A phenylalanine on one helix of the target offered its flat, greasy ring to a cluster of binder side chains. The target was a DUF2018 family protein from Sulfurimonas, and the binder was a 63-residue miniprotein that met it with two helices.

Target sequence: MAKFEALLEDEDNIFGGTPKSKYWDFHNQVSKDLAEDEFDNIVEKIAVMEAILAESNGIENIDNMIRTYVLENSAEVEHMKKNVYMELASSLLERVND

Starting binder: SSEELLESLKKQVKRFKRPLKRLVKKIGPNDPLVKLAIDLVKALVKYYKEYEEELEEEEEEEQ

Backbone model:
Amino acid sequence: MAKFEALLEDEDNIFGGTPKSKYWDFHNQVSKDLAEDEFDNIVEKIAVMEAILAESNGIENIDNMIRTYVLENSAEVEHMKKNVYMELASSLLERVND
Amino acid sequence: SSEELLESLKKQVKRFKRPLKRLVKKIGPNDPLVKLAIDLVKALVKYYKEYEEELEEEEEEEQ
């Protein structure tokens, strides 16, 4: 435990990829069953989010809303994607300990 | 907002702490899965520090 913060403060940083690339390295090392469960959880989240949005926006409008947001906010969306990759990685790590 | 996103990234680093410690105890610090998990955390820390610097530079240029 006490060494965790030291690992983060280690200045011997390796040239070492992005949240996306490191997520995929980790994802590819876990069992196939675990990776499939993670994807199913993502599908469930998307389905629920679409149902909630459709109640006030109409399901046919959601794709256009997303496309417009990405076009108008592309740099911010790239940061948002990196955060989501790390959320997924954290979830996988928790599941591996099960 | 950019500040909210940065704080979310810092929070994610803390979220790795307990599960990583448990994995190390379970399978040892030299297992490939542990090394990949540490690399994930290092990549996240590197990224949010770069993002934090980016935001600080934008503030200086606006002054």

That phenylalanine was the target's Phe26, and it faced Leu33, Leu36, Ala37 and Leu40 on the binder's second helix. The binder's first helix ran along the target from His79 to Asn97 and also reached Met1 and Phe4. A script chose the replacements, making each on the best design so far, the current lead. All structures and outcomes here were computed by modelling the complexes and comparing their interfaces, and none was measured.

The first step, L40F, was predicted to diminish binding. The binder's Leu40 had sat among the target's Lys22, Tyr23, Phe26, Met86 and Ala89, and with phenylalanine there, the model could not place the binder reliably. A rigid ring may have been too bulky for so enclosed a spot.

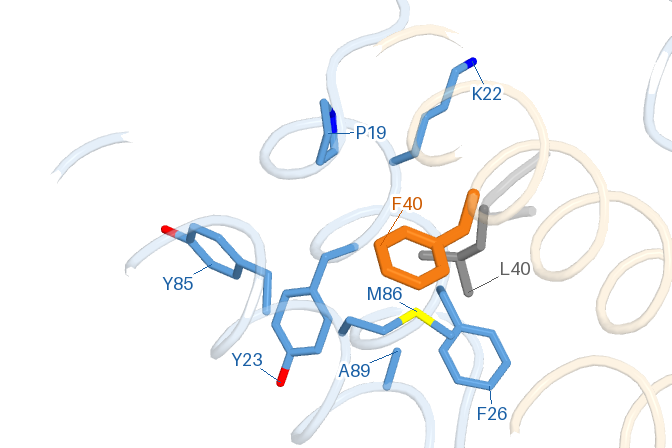
L40F near the target's Tyr23, Phe26 and Met86, with the old side chain gray, the new one orange and target residues blue. Here and below, any dashes link polar atoms that lie close in one sampled model; only those that persist from model to model count as bonds in the text.

Next came L20I with L23E, and predicted binding was far weaker. The binder's Leu20 had rested against the target's Phe4, while Leu23 shared a backbone hydrogen bond with the target's Asn97. The variant had no trustworthy docked structure, and the loss could have come from isoleucine's different shape, glutamate's charge or both.

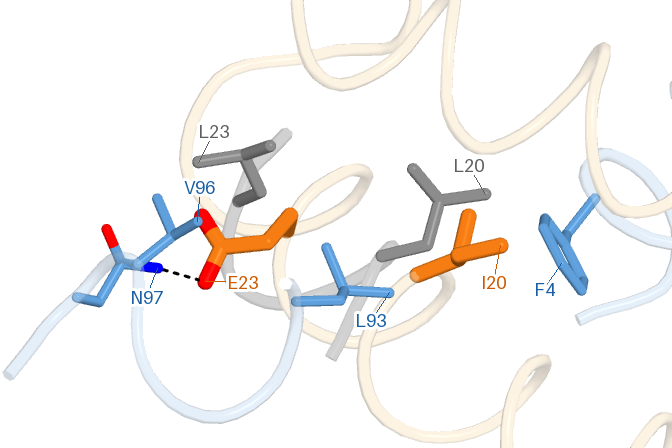
L20I and L23E with the target's Phe4, Leu93, Val96 and Asn97.

Pairing L20K with R22Q made the binder much less likely to bind, by the model. The binder's Arg22 had only grazed the target's Asn97, so putting a charged lysine where leucine had covered the target's Phe4 seemed the likelier cause. The two were not separated, however, and the variant's placement was uncertain.

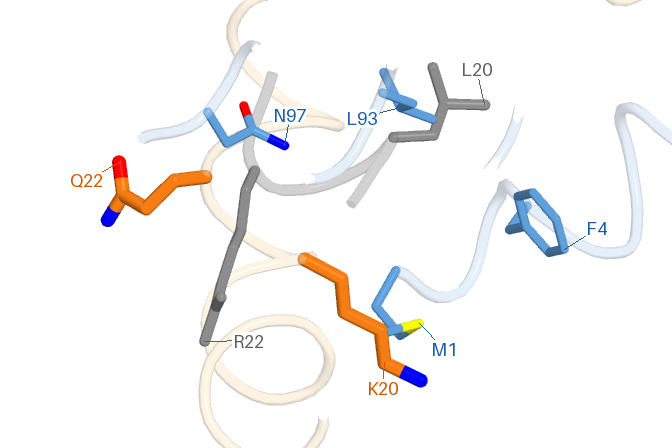
L20K and R22Q, laid onto the earlier design's pose, with the target's Met1, Phe4, Leu93 and Asn97.

D39W was expected to reduce affinity sharply. The binder's Asp39 had formed a salt bridge with the target's Lys22. Tryptophan removed the negative charge and added a great deal of bulk, either of which might explain why no dependable complex emerged.

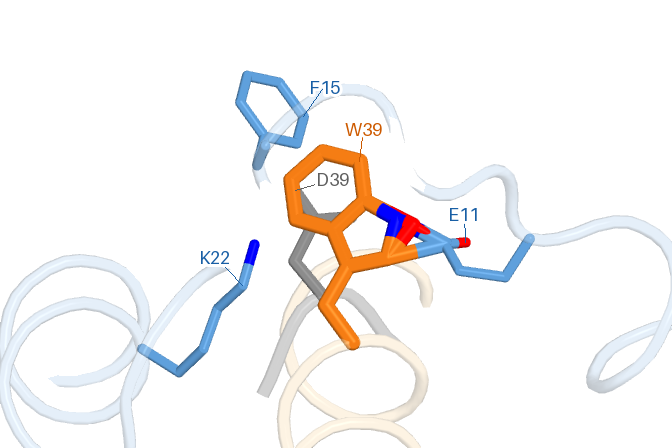
D39W beside the target's Glu11, Phe15 and Lys22.

With Q12N and L40D together, the design was predicted to bind far worse. The binder's Gln12 had lain against the target's Glu87, and Leu40 had filled the largely nonpolar hollow by the target's Phe26. The model found no convincing arrangement for the variant. Burying a charged aspartate is usually costly, which made it the main suspect, although the shorter side chain at position 12 may have contributed.

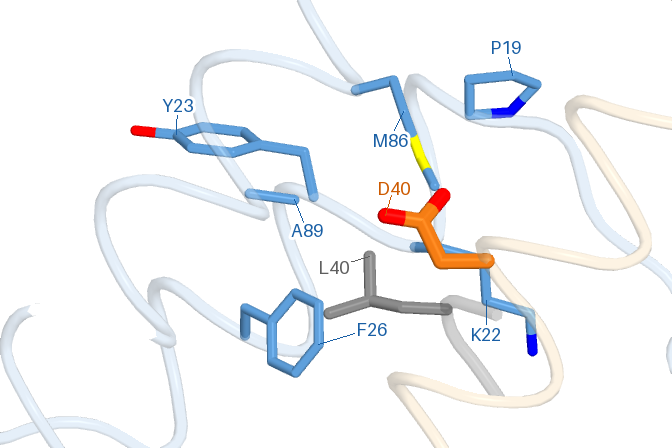
L40D among the target's Lys22, Tyr23, Phe26, Met86 and Ala89.

A43D was predicted to diminish binding greatly. The binder's Ala43 had tucked against the target's Lys22, and an aspartate might have seemed a natural partner for that lysine. Yet the docking became unreliable, perhaps because the gap had too little room for a larger group that needs water around it.

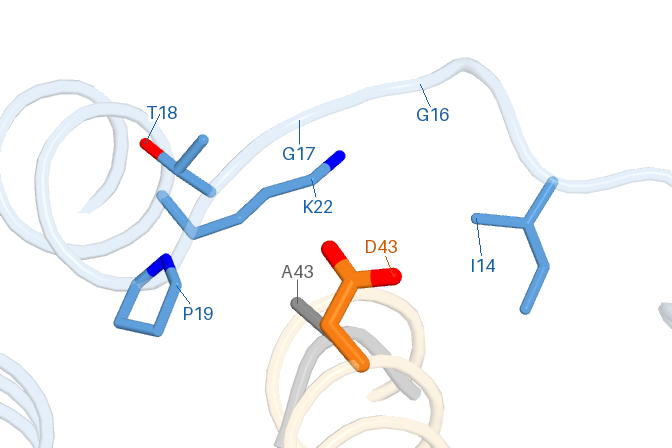
A43D near the target's Ile14, Thr18, Pro19 and Lys22.

The next step was Q12H, and predicted binding was stronger. Histidine kept glutamine's contact with the target's Glu87 and also reached Met86, plausibly because a flat, partly polar ring suited the border between an acidic side chain and a greasy one. Elsewhere, the binder's Leu9, Leu23 and Leu33 picked up the target's Met86, Val96 and Val30, respectively. This design became the current lead.

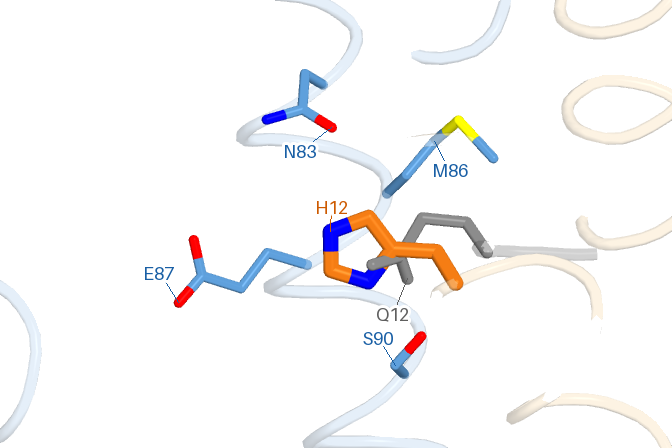
Q12H with the target's Asn83, Met86, Glu87 and Ser90.

L40F, now made alongside His12, was expected to reduce affinity by a wide margin. The binder's Leu40 had still been nestled against the target's Lys22, Tyr23, Phe26 and Ala89, and the phenylalanine variant again could not be positioned with any certainty. Crowding remained a reasonable explanation.

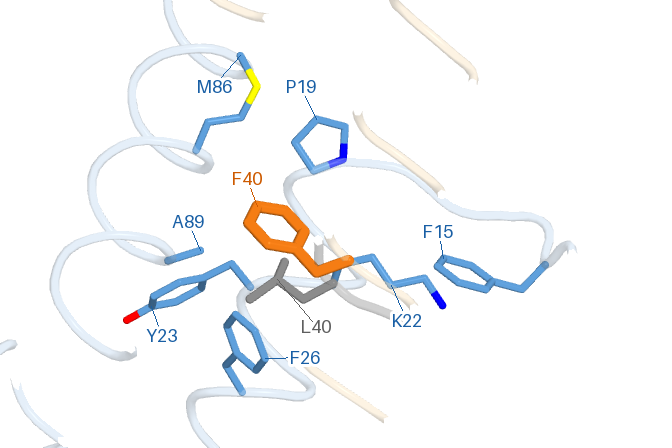
L40F surrounded by the target's Lys22, Tyr23, Phe26, Met86 and Ala89.

A37V left predicted binding about the same. Valine kept alanine's contact with the target's Phe26 and extended to Leu93. The binder gained some contacts elsewhere, including with the target's Ile14 and Thr18, but its Leu9 and Phe16 lost the target's Met86, and its Leu23 lost Val96. These shifts may have cancelled out, and Ala37 stayed.

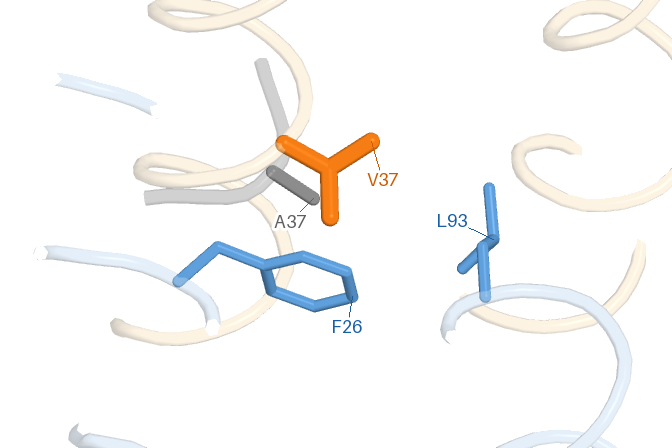
A37V next to the target's Phe26 and Leu93.

After E54N, the design was about as likely to bind as the current lead, by the model. The binder's Glu54 had only brushed the target's His79, and asparagine made no lasting contact, as might be expected at the edge of an interface. The salt bridge from the binder's Asp39 to the target's Lys22 also disappeared without evident cost, suggesting that D39W had suffered from more than lost charge. The replacement was not kept.

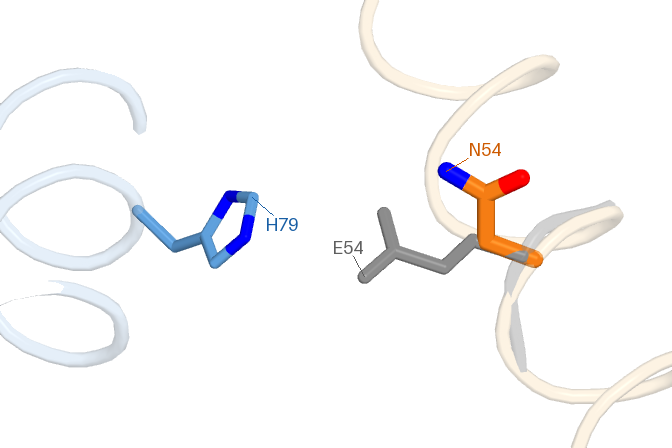
E54N and the target's His79.

L9M was predicted to boost binding. The binder's Leu9 had touched the target's Asn83 and Met86; methionine held both, reached His79 and added a backbone hydrogen bond with Asn83. Its longer, unbranched chain probably followed the helix surface more easily. Other contacts rearranged too, with the binder's Tyr47 leaning on the target's Met86 in place of His79 and the binder's Phe16 trading Met86 for Phe4. Met9 joined His12 in the current lead.

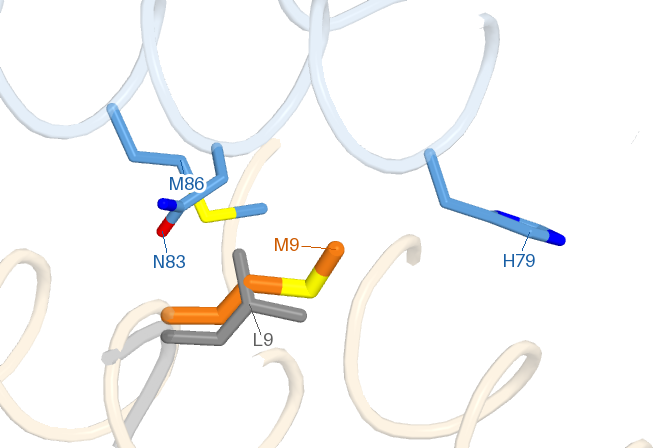
L9M along the target's His79, Asn83 and Met86.

On this background, L40F was predicted to bind far worse. This time the model did place the ring, which gained the target's Pro19 and Met86 but lost leucine's contact with Phe26. The binder's Ala43 also came away from the target's Lys22, and its Phe16 from Phe4. The larger side chain apparently could not settle as leucine had, even though it reached new neighbours.

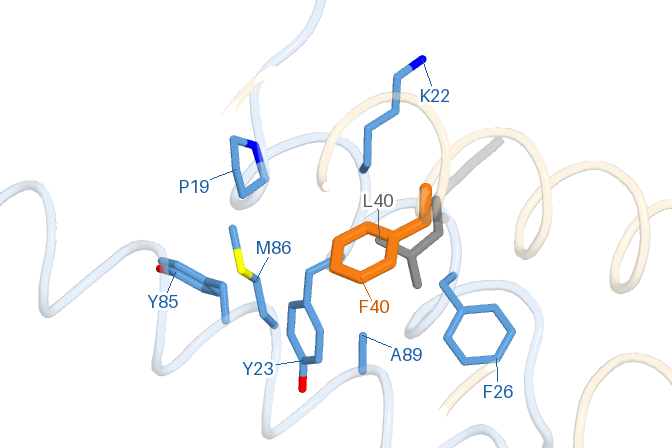
L40F among the target's Pro19, Lys22, Tyr23, Phe26, Met86 and Ala89.

With L23T, predicted binding was weaker. The binder's Leu23 had covered the target's Val96 and shared a backbone hydrogen bond with Asn97. Threonine still hydrogen-bonded to Asn97 but no longer reached Val96. A new bond from the binder's Lys26 to the backbone of Asn97 evidently did not make up for the losses, which suggested that nonpolar reach mattered at position 23.

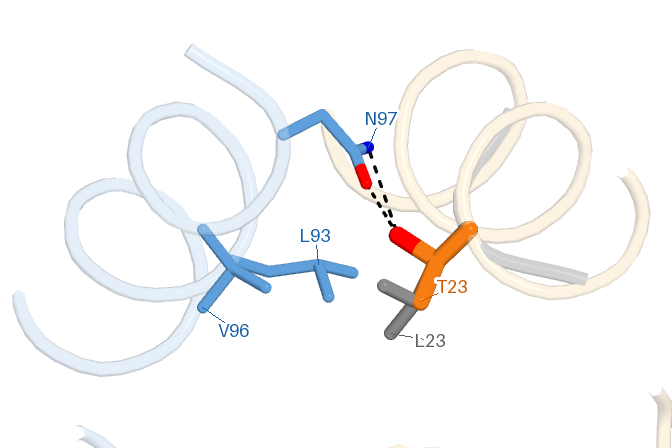
L23T beside the target's Leu93, Val96 and Asn97.

The combination of L5S and L33Q was expected to reduce affinity. The binder's Leu5 had spread over the target's His79, Met80 and Asn83, whereas serine only skimmed the last two. Glutamine at position 33 preserved the contacts with the target's Phe26 and Gln29 and added a hydrogen bond to the Gln29 backbone. The lost coverage at position 5 looked the more likely cause, though neither replacement was tried alone.

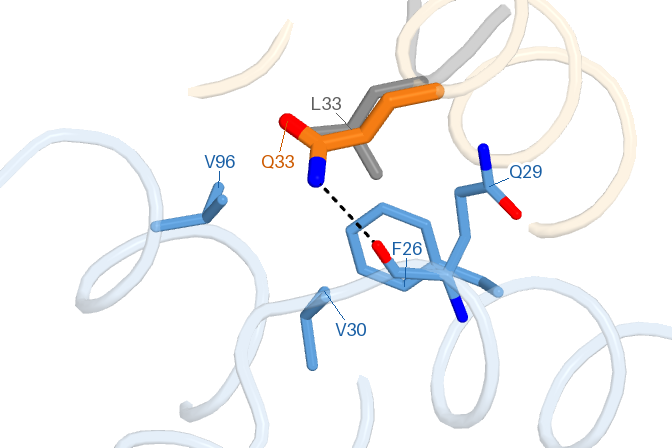
L33Q with the target's Phe26, Gln29, Val30 and Val96.

V24I made no real difference to predicted binding. The binder's Val24 had no persistent partner in the current lead, and isoleucine came only just within reach of the target's Leu7. One extra carbon presumably buried too little surface to matter, and valine was retained.

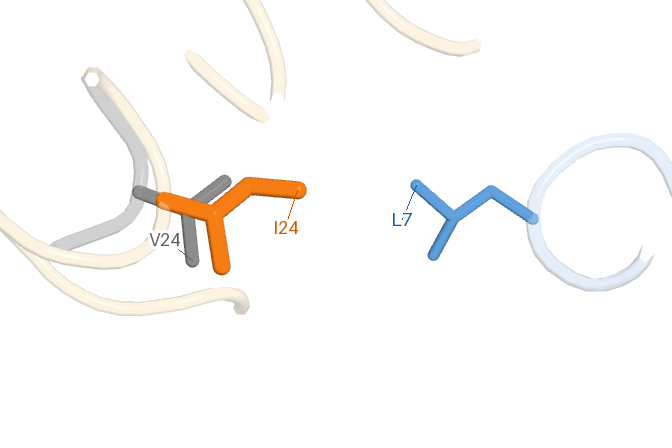
V24I near the target's Leu7.

Then came P19L with K21R, a pair expected to enhance affinity. Leucine at position 19 kept proline's contacts with the target's Leu93 and Glu94 and the backbone hydrogen bond with Asn97. The binder's Lys21 had no steady partner in the current lead, but arginine lay against the target's Met1 and Phe4 and formed a salt bridge with Glu5. The binder's His12 and Phe16 also gained backbone hydrogen bonds with the target's Ser90. Arginine's new contacts could explain the gain, but so could removing a proline from within a helix. Both replacements were carried forward.

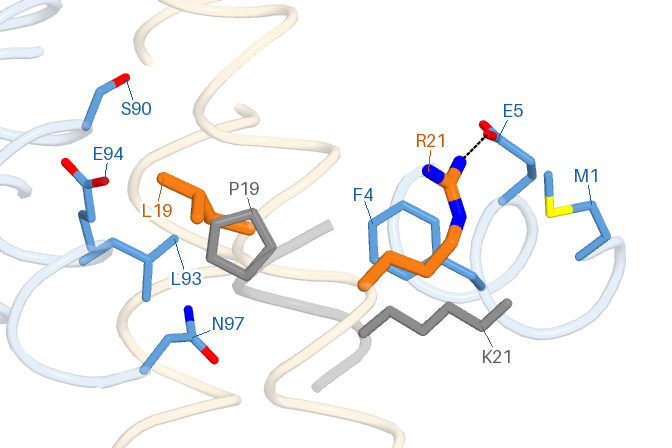
P19L and K21R with the target's Met1, Phe4, Glu5, Leu93, Glu94 and Asn97.

F16W together with L36V made the design less likely to bind, by the model. Tryptophan kept phenylalanine's contacts with the target's Ala89 and Leu93, still hydrogen-bonded to Ser90 and added Met86. Valine touched the target's Asp25, Phe26 and Gln29, as leucine had. However, the binder's Met9 lost its contact with the target's His79 and its bond with Asn83. The larger ring may have nudged the first helix aside, or the shorter valine may have fitted less snugly.

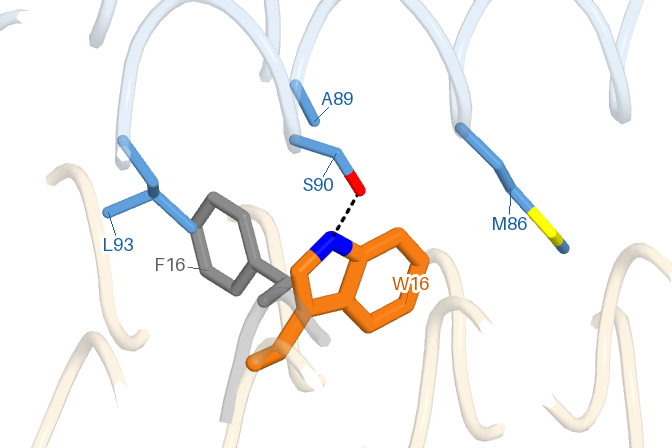
F16W against the target's Met86, Ala89, Ser90 and Leu93.

L36I was predicted to bind about as well as the current lead. Isoleucine met the same target residues, Asp25, Phe26 and Gln29, so this position seemed to accept either shape. The backbone hydrogen bond between the binder's Leu23 and the target's Asn97 dropped out with no clear effect, and Leu36 was kept.

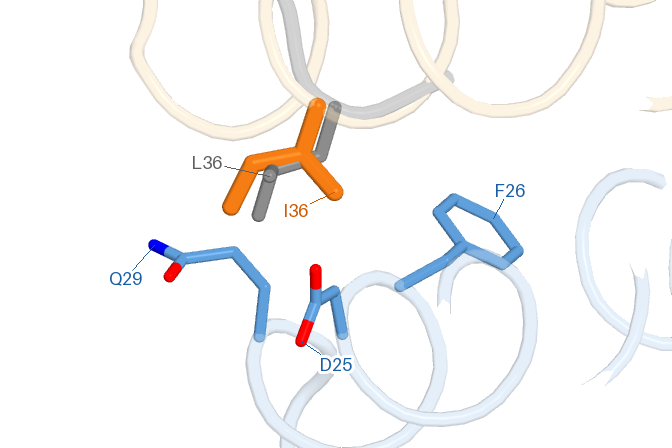
L36I facing the target's Asp25, Phe26 and Gln29.

The best design overall carried L9M, Q12H, P19L and K21R. It was predicted to bind far better than the starting binder, and the model was confident in its interface.

Final binder: SSEELLESMKKHVKRFKRLLRRLVKKIGPNDPLVKLAIDLVKALVKYYKEYEEELEEEEEEEQ

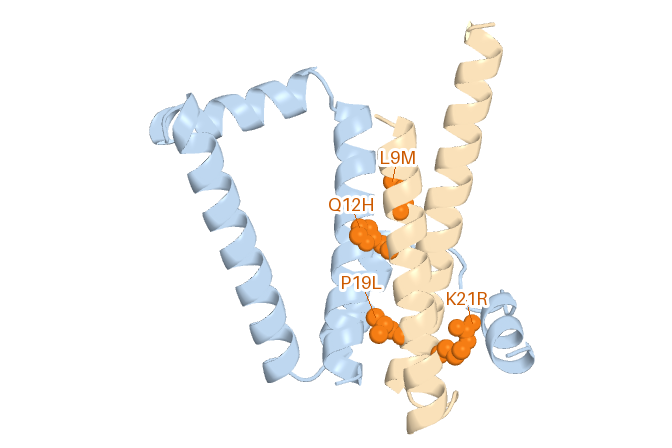
The whole final complex, with the target pale blue, the binder pale orange and the side chains that differ from the start as orange spheres.

On the binder's second helix, the predictions favored a close, mostly nonpolar fit around the target's Lys22, Tyr23 and Phe26. Position 40 did best with leucine, and phenylalanine fared worse on every background. Position 43 preferred a small alanine to aspartate, and position 39 preferred aspartate to a bulky tryptophan. There was some freedom at position 36 for leucine or isoleucine and at 37 for alanine or valine, while the conservative replacements at the peripheral positions 24 and 54 changed little.

On the first helix, the predictions favored a flexible methionine at position 9 along the target's His79, Asn83 and Met86, a histidine ring at 12 by Met86 and Glu87, and a leucine at 23 long enough to cover Val96. Leucine at 19 and arginine at 21, the latter reaching the target's Phe4 and Glu5, were favored as a pair. Leucines at 5 and 20 and phenylalanine at 16 also looked worth keeping, though they were only replaced in combination with other residues. By the model, the things to avoid were large rings or new charges in the tight space around the target's Lys22, and short polar side chains where a leucine had covered nonpolar surface.